Client: What is the target here? I have its sequence and that of a starting binder, a nanobody.
Target sequence: METVYSLSFPEPDINKREIMRYMSSLGGGDEIIELIDECLAEARATLQYKVCYAVLSAETNGDTIALPCGQIESKNLARNLSGCDKAIVFAATIGVGIDRLISKYSRLSPTKALCFQAIGAERVEALCDEFCEKMKSEYEKNGERLKPRFSPGYGDLPLATQKMIFALLDCPKRIGVTLGDTLLMSPSKSVTAFVGILG
Starting binder sequence: DVQLVESGGGLVQPGGSLRLSCAASGDTFSIYMVGWYRQAPGKQRELVATITADGIAYYADSVKGRFTISRDNAKNTVYLQMNSLRPEDTAVYYCNAKRDGGGGRYEDYWGQGTLVTVSS

Modelled complex:
């Protein structure tokens, strides 16, 4: 029940449209396409694609979710997990390489630093999509369906819920992700989430 | 989701100062990179300043040294202190939030804007 699995993924397909959408708030039109290609070329070899996860029993009673590792008070998560008797708890990261690039360019080229921010966001979301699709395919064989992933910090799900996830998964050891005193993760392009299993 | 409400705009003389506020509600504010963008009549929207979840600020060249972005996560608010204002700074100023780390979709959240007019 509390077995923790670790996975590495090959590079997920790159969705440049999502990177461009993230950057559209910066203006600039078509010249950002060349910038994105340049920054991708610099970043790709430094990225990692790691996930660790566990599958836990889950019981929702009102706004309370009971898991073997503790209880969570969240109306939004309880609604998301409605009807689920199990949940996947996972953490994912693309590693520190993108953080180093963001830091390198933060003074030298703020536009490049923002481009690496956009790339990092797209890359970690693509990793989460790959993981969730892999899990979806596995559970569909048994007639089970997955709910959309839901992360601490969204809605009324406290960001402090990450402490429980890190204790469960041992993220520092398994995928090299740490949780700081401000409840921000390092590397910064990292995700924790719940995925309900409906079945 | 995050809801954003800007305030602090108004009419000011050249050389004056204004402080804009962007108040947020909904999702935990500290997970967002928050920025100020502006759009003058007949022009495209442009970045003014943005600040990451962990406090790193980026500025457009046109405002460096005159504007300062800051955030107060306890109050769920981002500020833009605008000094030495020029007529060219006249625009509607918009607050924007994007997920700074991973763990969200690539949705931008925007406020409705606050007008800044710099005129004699």
């Amino acid at each position: 029940m509390e077995t923790v699995y670790s996975l590495s993924f090959p590079e997920p397909d790159i969705n440049k449209r999502e990177i461009m959408r993230y950057m559209s708030s910066l203006g600039g039109g078509d010249e950002i396409i060349e910038l994105i290609d340049e920054c991708l070329a610099e970043a790709r070899a430094t990225l990692q694609y790691k996930v660790c996860y566990a599958v836990l029993s889950a019981e929702t009673n009102g706004d309370t979710i009971a898991l073997p590792c503790g209880q969570i008070e969240s109306k939004n998560l309880a609604r998301n997990l409605s009807g689920c008797d199990k949940a996947i708890v996972f953490a994912a990261t693309i590693g520190v390489g993108i953080d180093r690039l963001i830091s390198k360019y933060s003074r030298l080229s703020p536009t490049k630093a923002l481009c690496f921010q956009a790339i990092g966001a797209e890359r970690v979301e693509a990793l989460c999509d790959e993981f969730c699709e892999k899990m979806k395919s596995e559970y569909e064989k048994n007639g089970e369906r997955l709910k959309p992933r839901f992360s601490p910090g969204y809605g009324d799900l406290p960001l402090a819920t990450q402490k429980m996830i890190f204790a469960l998964l041992d993220c520092p050891k398994r995928i090299g992700v740490t949780l700081g005193d401000t409840l921000l993760m390092s590397p910064s392009k990292s995700v924790t989430a719940f995925v309900g299993i409906l079945g | 989701d995050v809801q954003l409400v800007e305030s602090g705009g108004g009419l000011v003389q050249p050389g004056g100062s204004l402080r804009l506020s962007c108040a947020a509600s909904g999702d935990t504010f500290s997970i967002y990179m928050v920025g100020w963008y502006r759009q003058a009549p007949g022009k495209q929207r442009e970045l003014v300043a943005t600040i990451t979840a962990d406090g790193i600020a980026y500025y457009a060249d046109s405002v460096k040294g005159r504007f300062t972005i800051s955030r107060d996560n306890a109050k769920n608010t981002v500020y833009l202190q605008m000094n030495s204002l020029r007529p060219e700074d006249t625009a509607v100023y918009y607050c924007n939030a994007k997920r700074d780390g991973g763990g969200g979709r690539y949705e931008d959240y925007w406020g409705q804007g606050t007008l800044v007019t710099v005129s004699s």

Consultant: The target is an AdoMet activation domain-containing protein from Eubacteriales. Domains of this family are best known from cobalamin-dependent methionine synthase, where they help to reactivate the cofactor. Everything I say about structure or binding is computed from modelled complexes, not measured at the bench. Residues are numbered sequentially along each chain.

Client: Where does the starting binder sit?

Consultant: In the model it covers a mostly helical surface with loops at its edge. CDR1 lies near the target's Gly153, Tyr154 and Leu159, and CDR2 near its Ser106, Pro110 and Leu114. CDR3 reaches the target's Tyr22, Glu122, Glu125 and Lys189, while framework residues Tyr37 and Trp110 rest against its Ser25. The surface therefore offers greasy patches, aromatic rings and charges of both signs. This design is our first reference.

Client: Start with CDR3. Can Tyr106Gln be regarded as beneficial for engagement of the target?

Consultant: No, it is predicted to be detrimental, so the reference stays. Tyr106 packs against the target's Glu18, Ala121, Glu122 and Glu125, and its side chain hydrogen-bonds to the backbone of Glu122. Gln106 keeps only a hydrogen bond from its own backbone to the target's Arg21. The likely reason is the loss of the aromatic ring, which a smaller polar side chain does not replace.

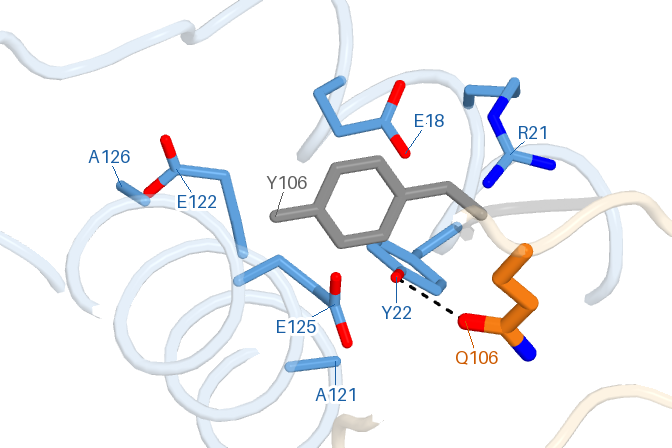
Tyr106Gln in close-up, with the old side chain gray, the new one orange and target residues, including Arg21, Glu122 and Glu125, blue. Each close-up shows one of several predicted models, with close polar atoms joined by dashes; some don't hold up in repeat predictions, and the text doesn't count them.

Client: Verdict on Ile31Met, in CDR1?

Consultant: Detrimental, by prediction; the reference is unchanged. Ile31 packs on the target's Gly153, Tyr154 and Leu159. Met31 holds on to Leu159 and gains Leu184, but loses Gly153 and Tyr154. Both side chains are hydrophobic, so shape probably matters here: the longer, more flexible methionine seems to suit this spot less well.

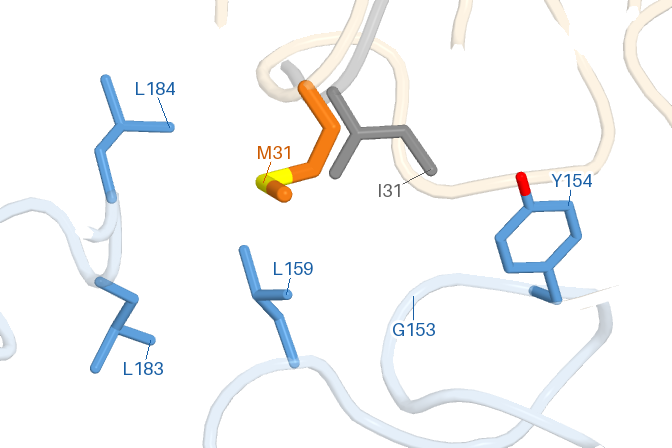
Ile31Met in close-up, with the target's Gly153, Tyr154, Leu159 and Leu184 among the residues drawn.

Client: Predict the outcome of Asp100Tyr, in CDR3, on complex formation with the target.

Consultant: Complex formation is predicted to be about as favourable as before, and the reference is kept. Asp100 forms a salt bridge with the target's Lys189. Tyr100 gives that up for only slight contacts with Lys189, Tyr22, Gln117 and Ala121, and some hydrogen bonds from neighbouring glycines to the target's Glu125 disappear too. These losses alone would suggest a poorer result, so the contacts don't explain why the mutant holds level.

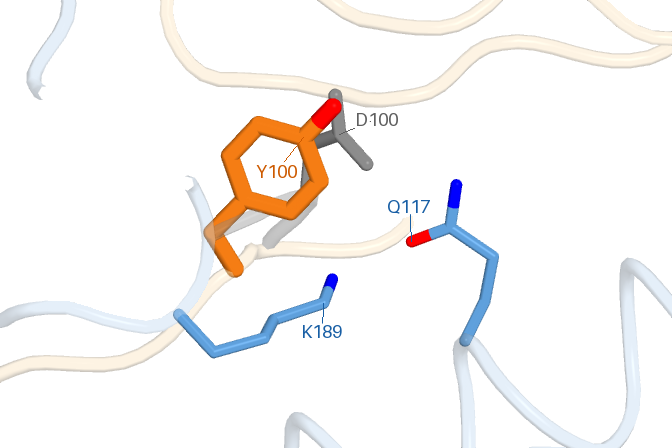
Asp100Tyr in close-up, with the target's Gln117 and Lys189.

Client: Characterise the binding outcome of Thr50Ile, in CDR2.

Consultant: Improved binding, according to the prediction, so Thr50Ile is carried forward into a new reference. Thr50 only grazes the target's Leu114, whereas Ile50 packs firmly against it. Swapping a partly polar side chain for a fully hydrophobic one beside a leucine is a plausible cause. The binder's Arg45 also gains contacts with the target's Ser24 and Ser25, while Tyr58 lets go of Leu114.

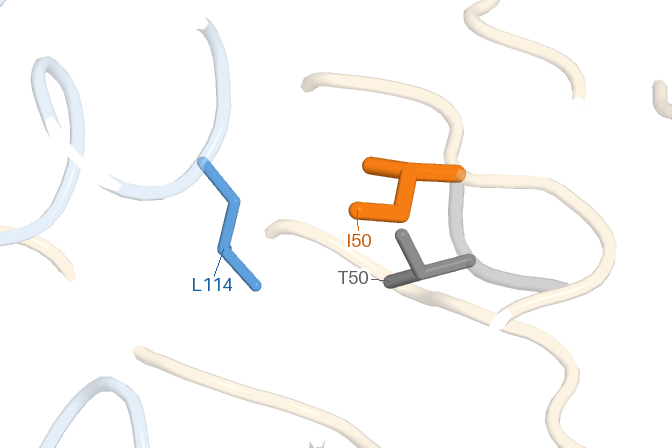
Thr50Ile in close-up, with the target's Leu114.

Client: How would binding to the target shift if the binder took on Tyr58Ser, also in CDR2?

Consultant: It would probably strengthen, and the reference now carries Thr50Ile and Tyr58Ser. In the previous reference, Tyr58 packs on the target's Ile102, Ser106, Pro110 and Ala113 and hydrogen-bonds to Gln117. Ser58 touches only Ser106 and Pro110, with its side chain hydrogen-bonded to the backbone of Ser106. Fewer contacts, yet a better prediction: perhaps the small side chain relieves crowding, since the binder's Met33 and Leu47 now pack on the target's Leu114 and Leu26.

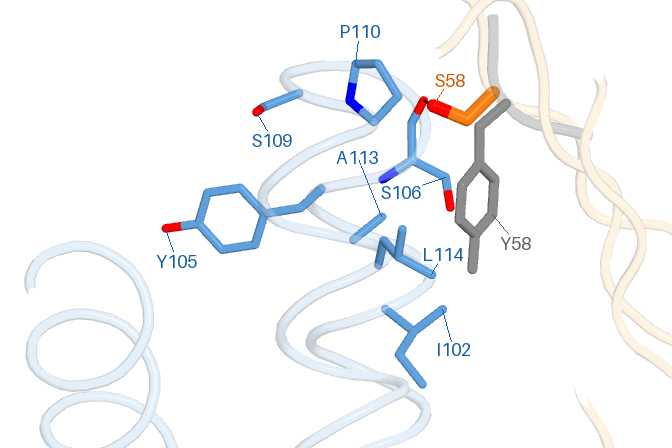
Tyr58Ser in close-up, with the target's Ser106, Pro110 and Leu114 among the residues drawn.

Client: Back to CDR3. Can Tyr106Gly be regarded as beneficial for engagement of the target?

Consultant: No, the prediction is that it is detrimental, and the reference stands. In this reference Tyr106 has a new setting: it packs on the target's Arg21 and Tyr22, and its side chain hydrogen-bonds to the backbone of Tyr22. Gly106 retains just the backbone hydrogen bond to Arg21. With no side chain, it can offer neither the ring nor its polar group.

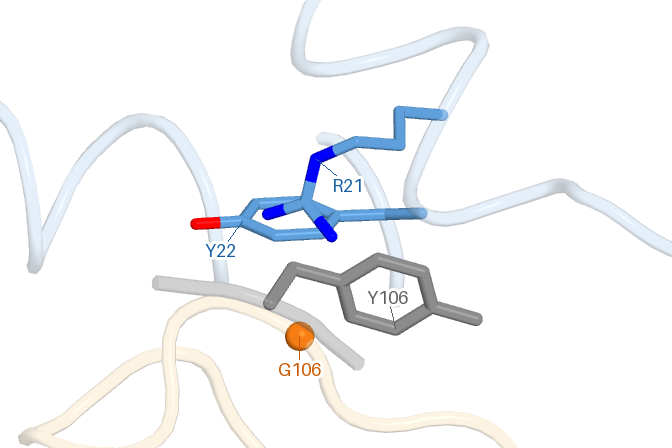
Tyr106Gly in close-up, with the target's Arg21 and Tyr22.

Client: Verdict on Ser30Tyr, in CDR1?

Consultant: Neutral, as predicted, so the reference doesn't change. Ser30 scarcely meets the target's Leu159 and Leu184. Tyr30 packs on Thr182 and Leu184 and hydrogen-bonds through its side chain to the backbone of Thr182. Meanwhile, CDR3 loses a hydrogen bond from Tyr106 to the target's Arg21 and another from Asp108 to its Ser24. Those losses may offset what the larger aromatic side chain gains.

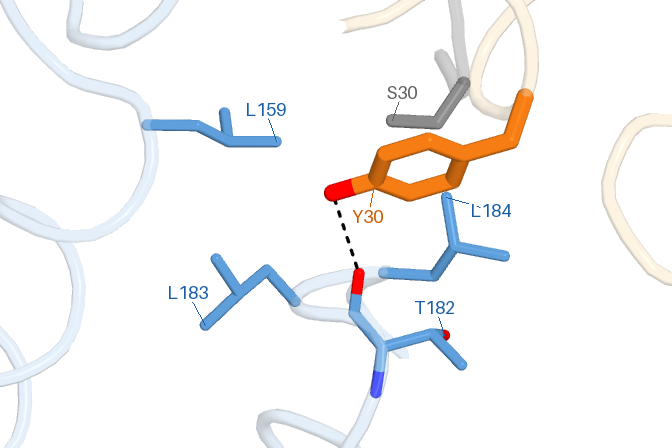
Ser30Tyr in close-up, with the target's Leu159, Thr182 and Leu184 among the residues drawn.

Client: Predict the outcome of Arg105Asn, in CDR3, on complex formation with the target.

Consultant: It is predicted to leave complex formation essentially unaffected, and the reference remains. Arg105 makes only a glancing contact with the target's Asp129, and Asn105 does no more with Glu125 and Tyr154. Removing the positive charge probably costs little because the arginine was contributing little.

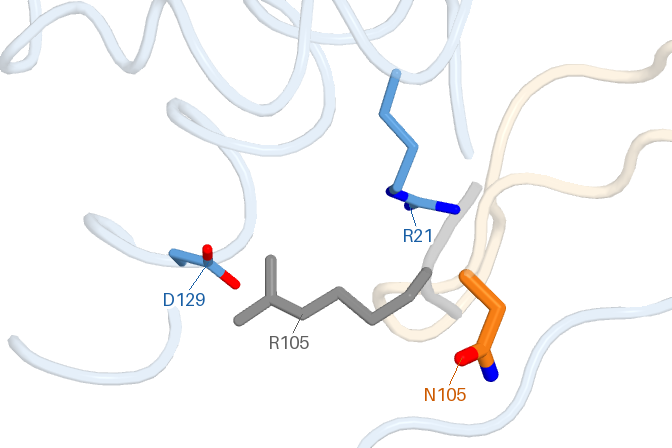
Arg105Asn in close-up, with the target's Arg21 and Asp129.

Client: Characterise the binding outcome of Ser58Arg, in CDR2.

Consultant: Badly impaired binding, by a large predicted margin; the reference keeps Ser58. Its hydrogen bond to the backbone of the target's Ser106 and its packing on Ser106 and Pro110 vanish, and Arg58 finds no steady partner. Nearby, the binder's Met33 and Lys98 both lose their packing on the target's Leu114. A long, charged side chain is probably too bulky and too polar for this spot.

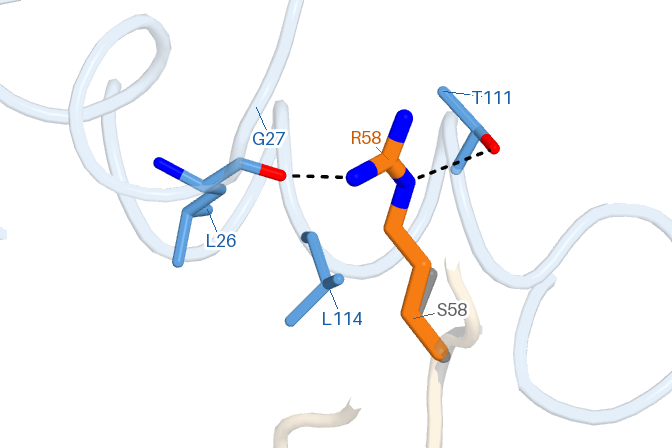
Ser58Arg in close-up, with the old binder laid onto the new pose and the target's Leu26, Gly27, Thr111 and Leu114 drawn.

Client: How would binding to the target shift if the binder took on Arg105Gln?

Consultant: It would probably not shift, so the reference is retained. Arg105's faint contact with the target's Asp129 gives way to an equally faint one between Gln105 and Tyr154. As with asparagine, an uncharged polar side chain seems to be tolerated where the arginine does little.

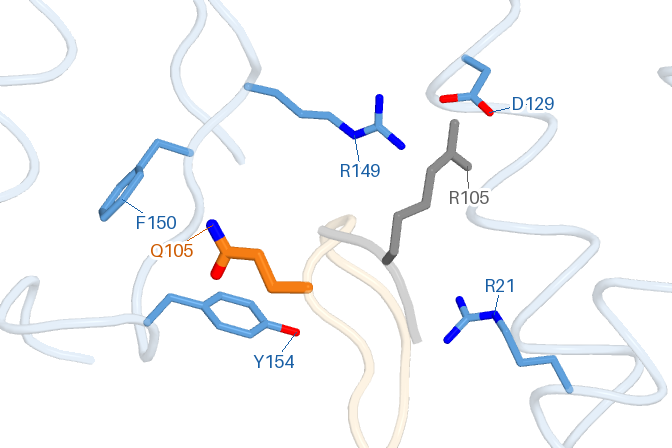
Arg105Gln in close-up, with the target's Asp129, Arg149 and Tyr154 among the residues drawn.

Client: Can Arg105Met be regarded as beneficial for engagement of the target?

Consultant: No, it is predicted to be inconsequential, and the reference stays put. Met105 forms a hydrogen bond from its backbone to the target's Tyr154, but its side chain adds no clear packing. Elsewhere, Lys98 loses its packing on the target's Leu114. Even a hydrophobic side chain seems to make little difference at this position.

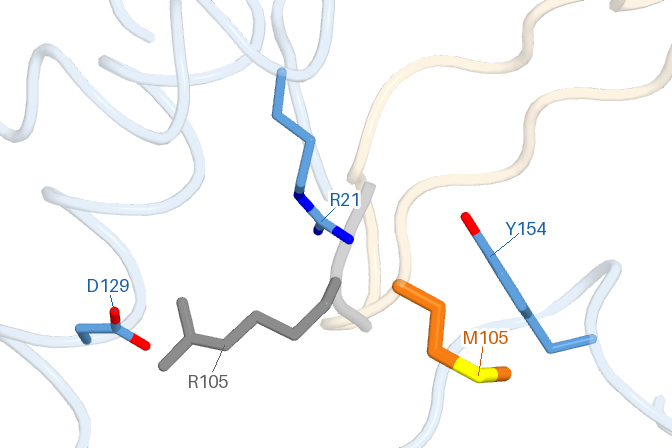
Arg105Met in close-up, with the target's Arg21, Asp129 and Tyr154.

Client: Verdict on Arg99Met, in CDR3?

Consultant: Detrimental, on the prediction, so Arg99 stays in the reference. Arg99 both packs on the target's Tyr154 and hydrogen-bonds to it. Met99 still packs there, and its backbone picks up a hydrogen bond to Tyr22, but the one to Tyr154 is gone. Methionine has no polar group to replace it, which is the likeliest reason for the decline.

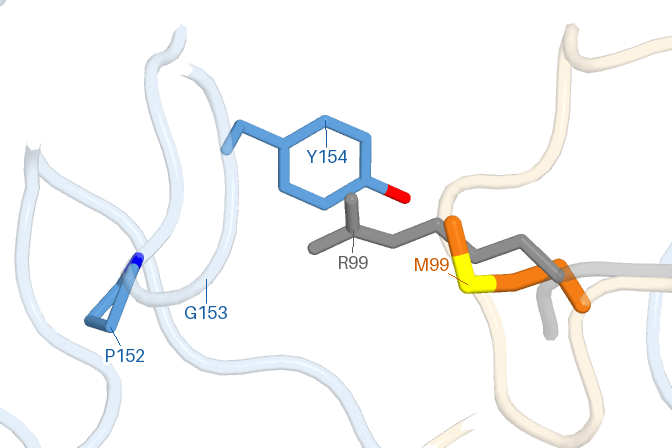
Arg99Met in close-up, with the target's Pro152, Gly153 and Tyr154.

Client: Predict the outcome of Ile56Gln, in CDR2, on complex formation with the target.

Consultant: Complex formation is predicted to be neither favoured nor disfavoured, and the reference holds. Ile56 just brushes the target's Ser106, while Gln56 packs on Ser103 and Ser106 and hydrogen-bonds to both. A polar side chain suits two serines, yet no predicted benefit follows, and the contacts don't show why.

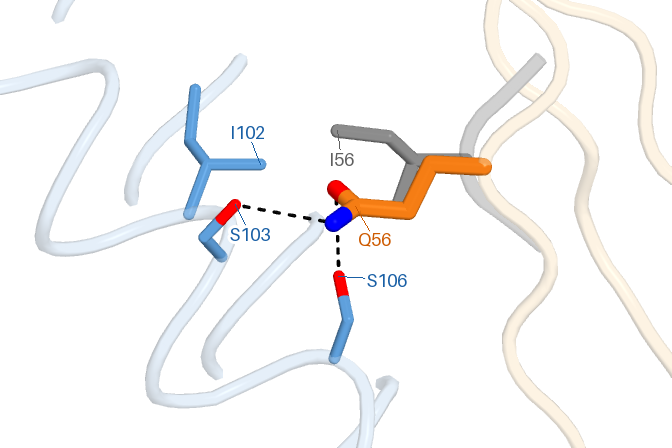
Ile56Gln in close-up, with the target's Ile102, Ser103 and Ser106.

Client: Characterise the binding outcome of Arg105Lys.

Consultant: Unchanged binding, as far as the prediction can tell, with the same reference. Lys105 keeps the positive charge but has no steady contact with the target, losing even the arginine's slight touch on Asp129. That contact was probably too weak to matter.

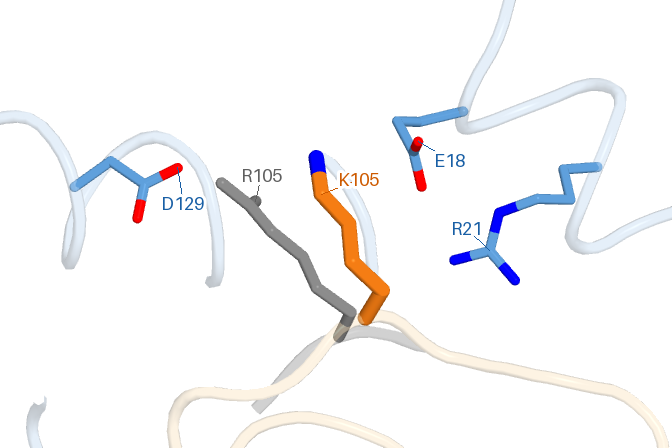
Arg105Lys in close-up, with the target's Glu18, Arg21 and Asp129.

Client: How would binding to the target shift if the binder took on Asp100Tyr, now in the current reference?

Consultant: It would probably not shift here either, and the reference keeps Asp100. The salt bridge with the target's Lys189 is lost again. This time Tyr100 packs clearly on Tyr22, Gln117 and Ala121, and its side chain hydrogen-bonds to the backbone of Tyr22. The aromatic contacts may compensate for the lost charge pairing.

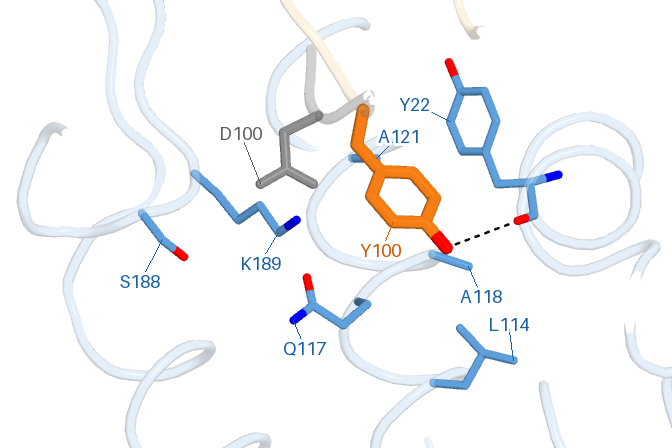
Asp100Tyr in close-up on the current reference, with the target's Tyr22, Gln117, Ala121 and Lys189 among the residues drawn.

Client: Can Tyr106Val be regarded as beneficial for engagement of the target?

Consultant: No, it is predicted to be detrimental, leaving the reference as it was. Val106 still packs on the target's Tyr22 and keeps the backbone hydrogen bond to Arg21. It loses the packing on Arg21 and the side-chain hydrogen bond to the backbone of Tyr22. A small hydrophobic side chain apparently can't stand in for tyrosine's ring and polar group.

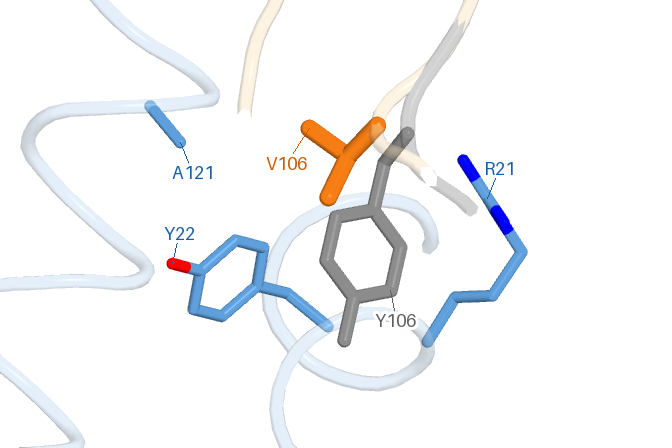
Tyr106Val in close-up, with the target's Arg21, Tyr22 and Ala121.

Client: Which design is the overall best, then?

Consultant: The reference carrying Thr50Ile/Tyr58Ser, which is predicted to bind better than the starting design.
Final binder sequence: DVQLVESGGGLVQPGGSLRLSCAASGDTFSIYMVGWYRQAPGKQRELVAIITADGIASYADSVKGRFTISRDNAKNTVYLQMNSLRPEDTAVYYCNAKRDGGGGRYEDYWGQGTLVTVSS

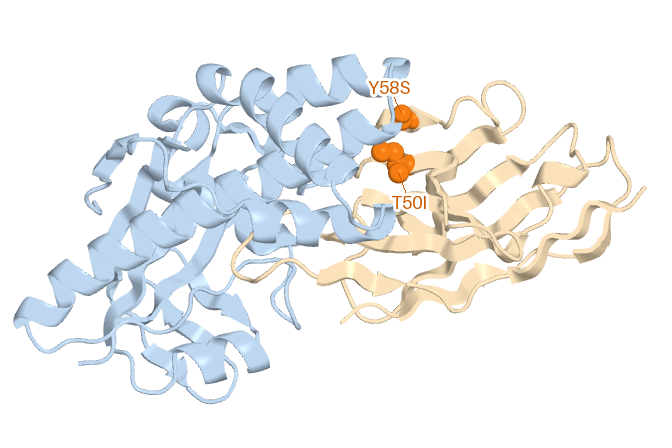
The whole final complex, with the target pale blue, the binder pale orange and the side chains that differ from the start, Ile50 and Ser58, as orange spheres.

Client: So what does this target want from a binder?

Consultant: The predictions favour a hydrophobic side chain at position 50, against the target's Leu114, and a small polar one at 58, beside its Ser106 and Pro110. At 58, tyrosine ranks below serine and arginine far below it, so bulk, and especially bulk with charge, is best avoided.

In CDR3, they favour tyrosine at 106, near the target's Arg21 and Tyr22; glutamine, glycine and valine all fall short. They also favour arginine at 99, which can both pack on and hydrogen-bond to the target's Tyr154, where methionine only packs. In CDR1, isoleucine at 31 is preferred to methionine.

Other positions look permissive. Position 100 accepts either an acid facing the target's Lys189 or a tyrosine, and 105 tolerates every replacement tried. Tyrosine at 30 and glutamine at 56 add contacts without any predicted gain, so a new contact alone is a poor guide. Tyr37, Lys98 and Trp110 also meet the target's Ser25 in the final model, but no mutation tests them, so their importance remains open.